Designing an antibody Fv against a bacterial thioredoxin family protein

A tyrosine in the middle of a run of three, on a loop of a bacterial thioredoxin family protein, is the landmark of this binding site. Several acidic side chains lie nearby. All structures and outcomes here come from a computational model, so they are plausible predictions that no experiment has checked.

The target sequence is: MKEVKLFMFDGCPHCRRAQELIDAILAEHPEYARVPLTVIDERLHPEVADQHDYYYVPTLFVGGEKLMEGAPSREAIEKVFARAVEA

The starting antibody Fv is: VH: QVQLQESGPGLVKPSETLSLTCTVSGGSINWKRHARTWIRQSPGKGLEWIGHIIGGRSPNYNPSLKSRLTISIDTSKTQFSLKLSSVTAADTAIYYCVRDSSNGEEHIWGQGTMVTVSS VL: DIQMTQSPSSLSASVGDRVTITCQASQDITYDLNWYQQKPGKAPKLLIYDEETLQTGVPSRFSGSGSGTDFTFTISSLQPEDIATYFCQHHLIKYWAFGGGTKVEIK

Modelled complex:
């Protein structure tokens, strides 16, 4: 089971939508609730963000692999958690 | 703070290759979370996005220019570049380089350099 | 391929007037739209990113609103230093495009 990292900044509307979708998906899928989820504000922690190759937020990594960047979709986020559990 | 400066020939002959360099100075050399972009402005056409490199990815190009266009990055020299082949008078413009982050914390333009395509 | 239609192409207003510029995208771009100011002989300057967020140091008389396909840029009380051309720009992932610009002049 691999860690999921979400890069965002406070006040980002796409980031809020991504977090809302994550909350909904975790409520519907108990098997995903055990996945370690780390939320990183790129403005508060630029030293962590600068180690990752992305431009748009939100961005989701599973381990070291970027799986979603930019405007979120439910389908894309479901695949992120499925990948994290299967690993 | 971070500054961008375009350099290259101001005059290019038709059918030849336009080549410009953008030098980044006065700041961090971390390129991962930035876009490096070329934009031009000609009389009558306004601002035209040419293309960019985001982080360490392959370039994205304006489809109307893609067949003639190469954008590249040299992180060891803190530079990124533009090559546009087979130029015509329609390529006469002020060329700008830009570096930015998507969250608006950094958004920096060079001063621009005039390139004239003429015999 | 997303086109940006900006209007008007030019306008004249008096100091103190409210100025409104619109930009329409040919497809839904949510709020991924920036506004730039360009003064004569200078490079464009980002004023507003992602529809409504002011860049640091930009006066509060500038604002943006809208979403989807219809966006508005407003100067609540025009000042002499606001004489410029204003551009909208979408910045979706692989392709960026600018509106045609709006030249703002003082009567």

Residues are numbered sequentially along each chain, not by an antibody convention. The landmark is target Y55, flanked by Y54 and Y56. Each candidate is compared with the parent sequence, the best design up to that point.

Candidate 1. Heavy-chain R33K changes a CDR-H1 arginine that forms salt bridges with target E42 and D50 and lies against A49 and Y54. Predicted affinity decreases. The lysine hydrogen-bonds to the backbone of target A49, H52 and Y54 but loses the salt bridges. Arginine's broad guanidinium group probably spans the two acids better than lysine's compact amine.

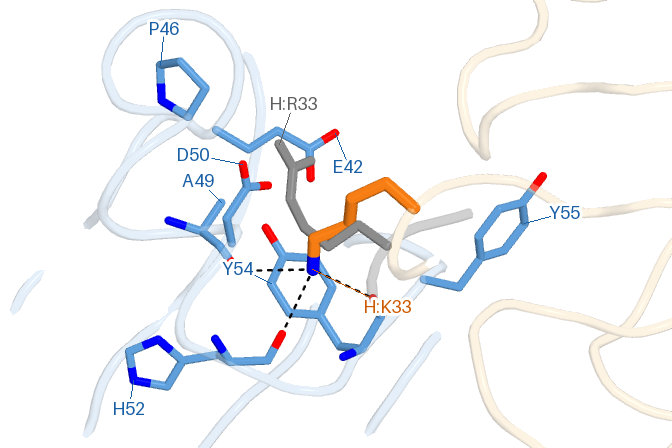
Heavy-chain R33K near target E42, A49, D50 and Y54, with the old side chain gray, the new one orange and target residues blue. Dashes in these pictures mark polar contacts in a single prediction; only those that persist from model to model count as bonds in the text.

Candidate 2. Heavy-chain I54L and D100S alter a CDR-H2 isoleucine that rests on target Y55 and a CDR-H3 aspartate that hydrogen-bonds to it. The pair is expected to enhance affinity and enters the parent sequence. Leucine still packs on the ring, while serine only grazes it. A better hydrophobic fit or the removal of a charge beside the ring could be responsible, but the two effects cannot be separated.

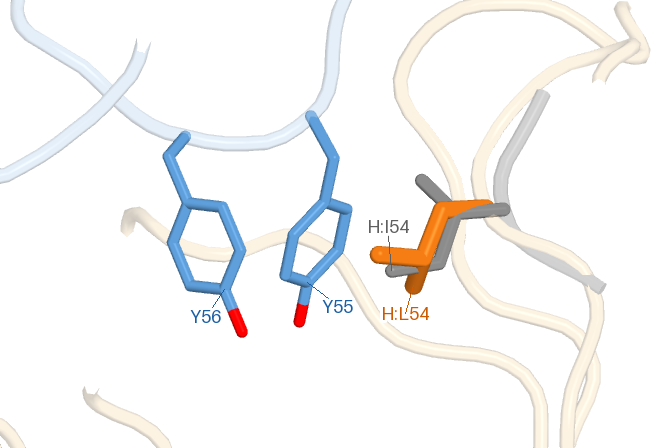
Heavy-chain I54L beside target Y55 and Y56.

Candidate 3. The heavy-chain substitutions K32R, R33N and N103R come together. K32 contacts target Q51, H52 and D53, R33 pairs with E42 and D50, and N103 touches F9, E42 and R43. The modelled interface deteriorates sharply. Heavy-chain R32 takes over the salt bridges, N33 makes almost no contact, and R103 reaches target E42 but sits near the positive R43. Moving the arginine along the loop may not replace the original arrangement, and charge repulsion may add to the cost.

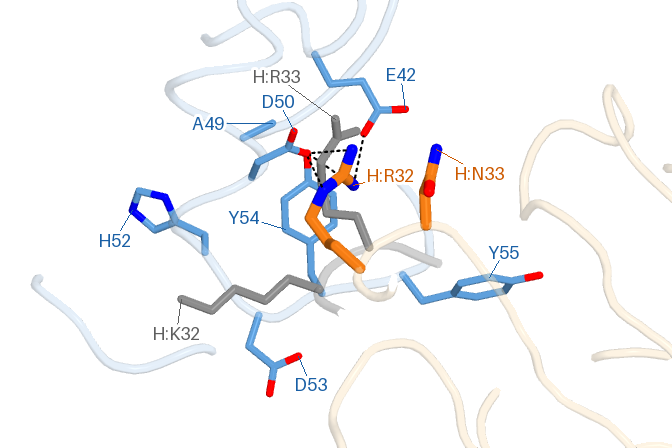
Heavy-chain K32R and R33N with target E42, D50, D53 and Y54.

Candidate 4. Heavy-chain L54F puts an aromatic ring in place of the leucine against target Y55. This candidate is expected to be a much weaker binder. The model cannot place it reliably, so there are no new contacts to interpret. Since isoleucine and leucine both fit, phenylalanine may simply be too bulky.

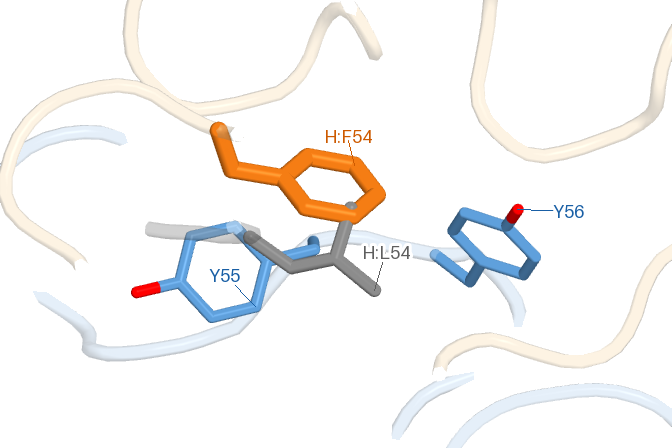
Heavy-chain L54F with target Y55 and Y56.

Candidate 5. Heavy-chain R33K is combined with G55S, changing the arginine paired with target E42 and D50 and a CDR-H2 glycine that skims D53. Predicted affinity decreases steeply. Serine packs on target Y55, but lysine makes no salt bridge, and neighboring heavy-chain K32 lets go of target Q51, H52 and D53. The disturbed CDR-H1 contacts are a likely cause, though the serine's share is unknown.

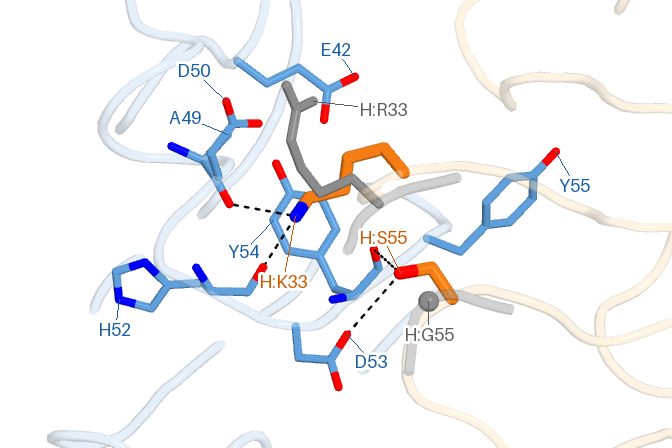
Heavy-chain R33K and G55S among target E42, D50, D53 and Y55.

Candidate 6. Heavy-chain A35M lengthens a small CDR-H1 side chain lying against target Y55. The substitution is expected to reduce affinity greatly. Methionine reaches both Y55 and Y56 of the target, but the binder shifts and heavy-chain K32 leaves its former partners. Alanine probably leaves room that the tyrosine needs.

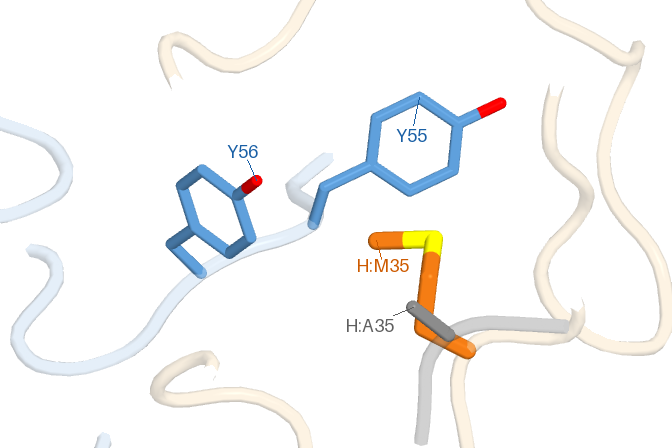
Heavy-chain A35M near target Y55 and Y56, with the old binder overlaid on the new pose.

Candidate 7. Heavy-chain S102A accompanies light-chain Y49H. The serine packs on target Y55 and Y56 and hydrogen-bonds to the Y55 backbone, while the framework tyrosine hydrogen-bonds to target R43. The modelled interface deteriorates markedly. Alanine keeps the packing without the bond, and histidine finds no lasting partner. Either lost hydrogen bond could matter.

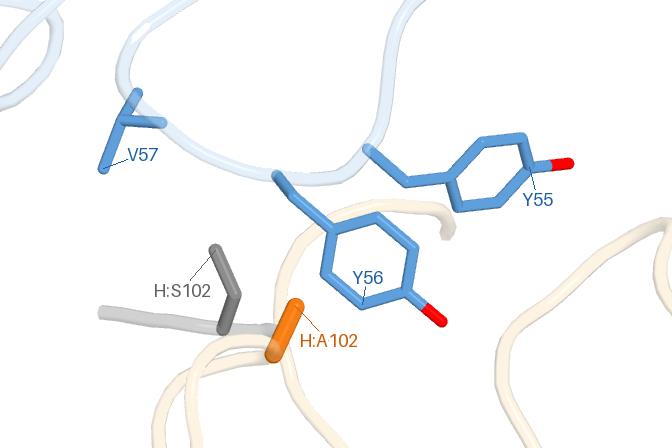
Heavy-chain S102A beside target Y55, Y56 and V57.

Candidate 8. Heavy-chain R33K appears alone in the current parent sequence, where the arginine still bridges target E42 and D50. The result is expected to be a weaker binder. This time lysine keeps the E42 salt bridge, but the one to D50 and a backbone hydrogen bond to target Y54 disappear. Positive charge alone seems insufficient here.

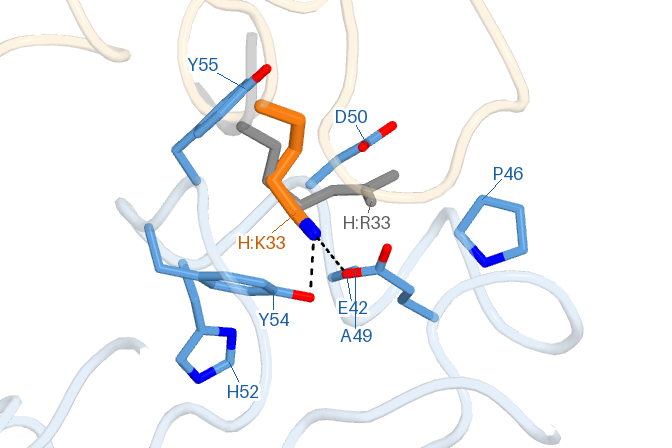
Heavy-chain R33K with target E42, A49, D50 and Y54.

Candidate 9. Heavy-chain A35L and light-chain I93V replace the alanine against target Y55 and a CDR-L3 isoleucine whose backbone hydrogen-bonds to target Y56. Predicted affinity decreases dramatically, and no dependable pose emerges. Crowding by leucine would agree with the methionine result, although this pair cannot establish which substitution is responsible.

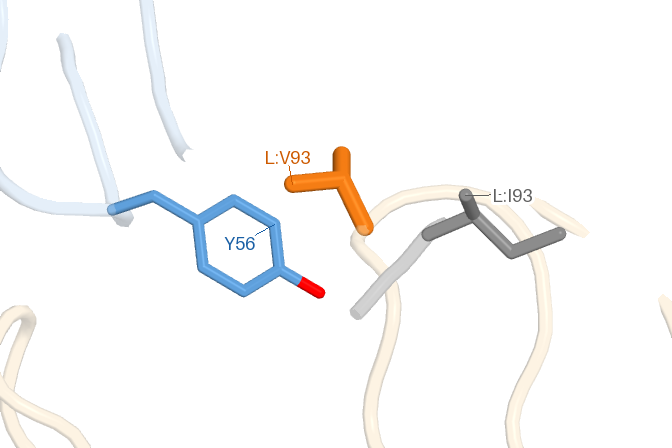
Light-chain I93V near target Y56, with the variant overlaid on the earlier pose.

Candidate 10. Heavy-chain H34I and R57T join light-chain L92N. The histidine and leucine only brush target Y55 and Y56, respectively, while the arginine pairs with target E69 but lies close to the positive K66. The modelled interface improves, and all three substitutions are carried forward. Isoleucine remains peripheral, threonine gives up both the salt bridge and the repulsion, and the asparagine's backbone hydrogen-bonds to target Y56. Light-chain H91 also gains a bond to Y56, while heavy-chain S102 loses its bond to Y55 and N103 disengages. Charge relief and closer engagement of Y56 are both plausible explanations.

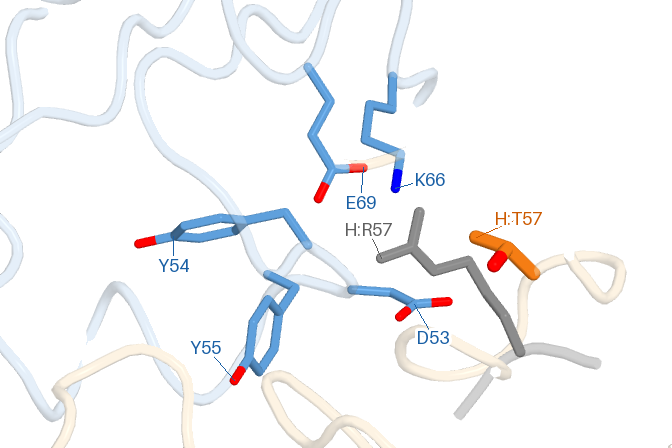
Heavy-chain R57T with target D53, K66 and E69.

Candidate 11. Heavy-chain I34V and S102V are combined with light-chain N92Y. The isoleucine grazes target Y55, the serine packs on it, and the asparagine's backbone bonds to target Y56. Together they are expected to reduce affinity severely. Those contacts persist, and only heavy-chain R33's backbone bond to target Y54 is lost, so the contacts hardly explain so large a drop.

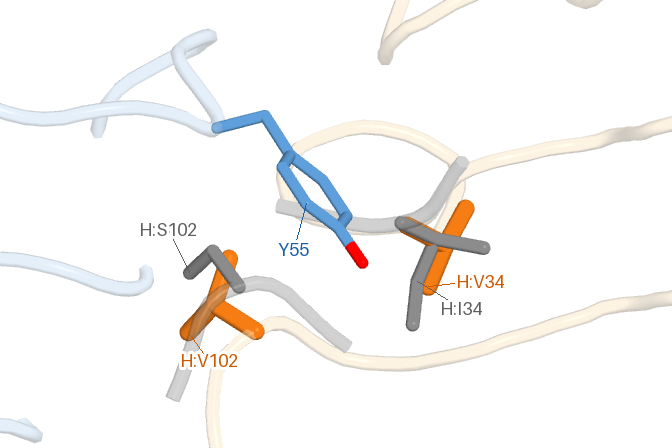
Heavy-chain S102V and I34V around target Y55.

Candidate 12. Light-chain I93V, now alone, shortens a side chain that packs on target Y56 and E69. Predicted affinity increases, and this becomes the parent sequence. Valine touches the same residues, so the contacts offer no clear reason, though it may fit more comfortably. The result points toward heavy-chain A35L as the problem in candidate 9, bearing in mind that the parent sequence differed.

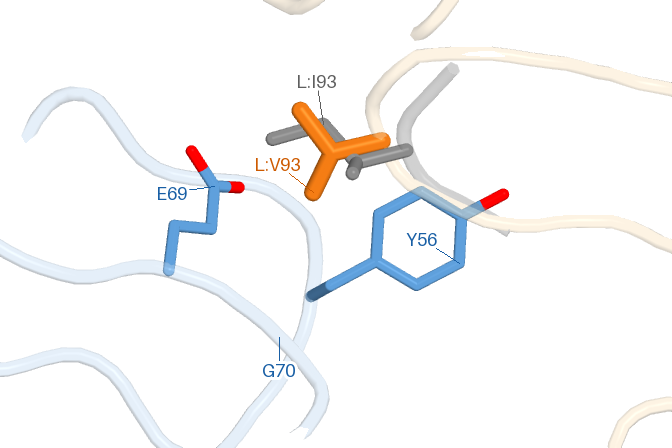
Light-chain I93V beside target Y56, E69 and G70.

Candidate 13. Heavy-chain G55S and G56K add side chains to CDR-H2, where the first glycine skims target D53 and the second hydrogen-bonds to it through the backbone. Predicted affinity is essentially unchanged, and the parent sequence stays. Serine bonds to the target Y54 backbone, and lysine keeps the D53 bond and adds packing. Heavy-chain K32 meanwhile leaves target Q51 and H52, so gains and losses may cancel.

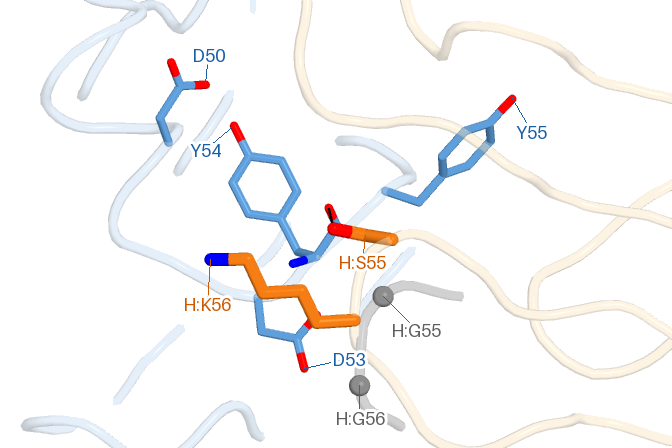
Heavy-chain G56K and G55S near target D50, D53, Y54 and Y55.

Candidate 14. Heavy-chain G55S is paired with N103R. The glycine lies at the edge of target D53, and the asparagine now has no stable partner. This candidate is expected to be a weaker binder. Serine hydrogen-bonds to target D53 and packs on Y54, while arginine remains unengaged. These contacts do not account for the decline.

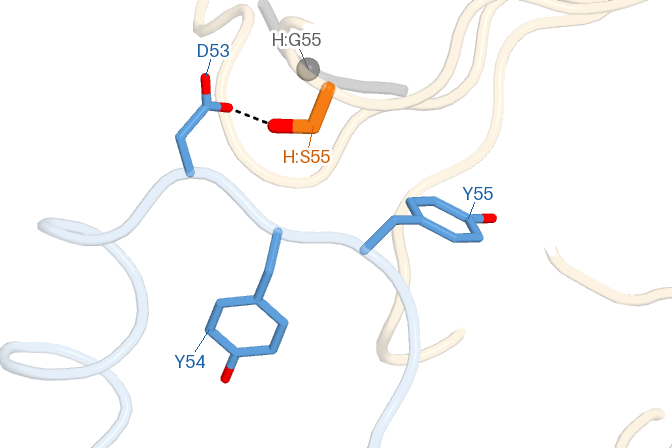
Heavy-chain G55S with target D53, Y54 and Y55.

Candidate 15. Heavy-chain G56W and light-chain Y31K replace the glycine bonded to target D53 and a CDR-L1 tyrosine resting on target P13. The modelled interface deteriorates. Tryptophan preserves the backbone bond and packs on D53, but lysine scarcely reaches P13. Aromatic rings pack well against proline, making that loss a reasonable suspect, though the tryptophan could also contribute.

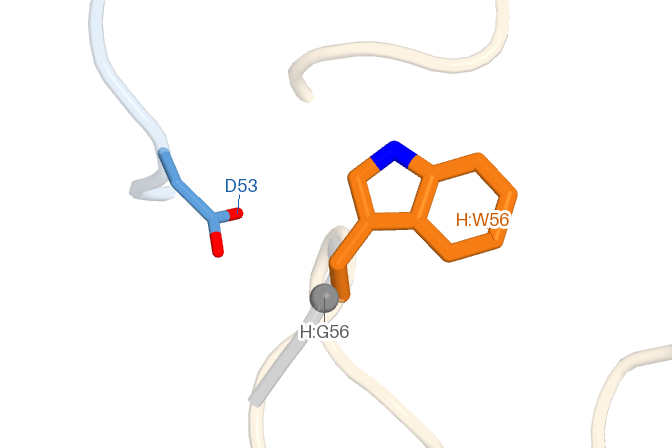
Heavy-chain G56W beside target D53.

Candidate 16. Light-chain D32H replaces a CDR-L1 aspartate that hydrogen-bonds to target H14. Predicted affinity holds about level, and the substitution is not kept. Histidine packs on target Y56 instead, light-chain Y31 gains contact with target F9, and light-chain W96 loses its bond to Y56. The new packing may just offset the lost hydrogen bonds.

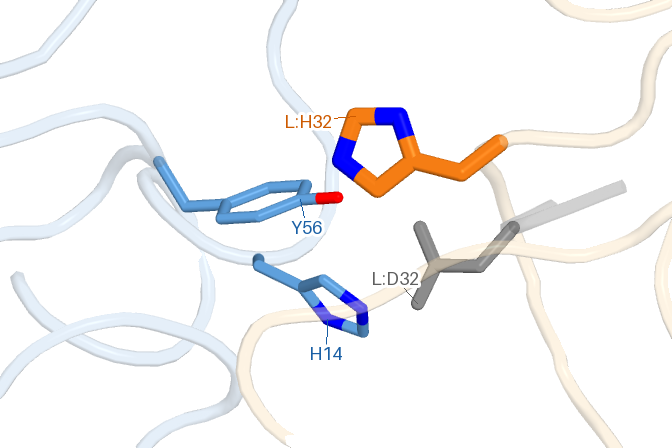
Light-chain D32H with target H14 and Y56.

The best design is candidate 12, which carries heavy-chain H34I, I54L, R57T and D100S and light-chain L92N and I93V. It has a confidently modelled interface and is expected to be a much stronger binder than the starting Fv.

Its sequence is: VH: QVQLQESGPGLVKPSETLSLTCTVSGGSINWKRIARTWIRQSPGKGLEWIGHILGGTSPNYNPSLKSRLTISIDTSKTQFSLKLSSVTAADTAIYYCVRSSSNGEEHIWGQGTMVTVSS VL: DIQMTQSPSSLSASVGDRVTITCQASQDITYDLNWYQQKPGKAPKLLIYDEETLQTGVPSRFSGSGSGTDFTFTISSLQPEDIATYFCQHHNVKYWAFGGGTKVEIK

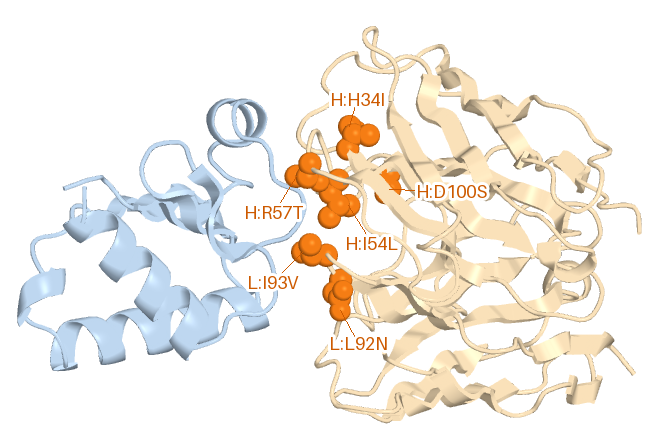
The final complex, with the target pale blue, the binder pale orange and side chains that differ from the start as orange spheres.

The predictions favor a close, uncrowded fit around target Y55: alanine at heavy-chain 35, a medium aliphatic side chain such as leucine at 54, and serines at 100 to 102. In the final model, heavy-chain S100 and the S101 backbone hydrogen-bond to that tyrosine. Target Y56 takes hydrogen bonds from light-chain H91 and W96 and packs against position 93, where valine is preferred to isoleucine.

For target E42 and D50, the predictions favor arginine at heavy-chain 33, with K32 alongside covering target Q51 to D53. At the margins, the best design keeps an aromatic light-chain Y31 against target P13 and a neutral heavy-chain T57 near target K66, although neither position was tested alone. The clearest things to avoid are bulky side chains at heavy-chain 35 or 54 and lysine in place of heavy-chain R33. Extra contacts are not enough on their own, since several candidates gain them with no rise in predicted affinity.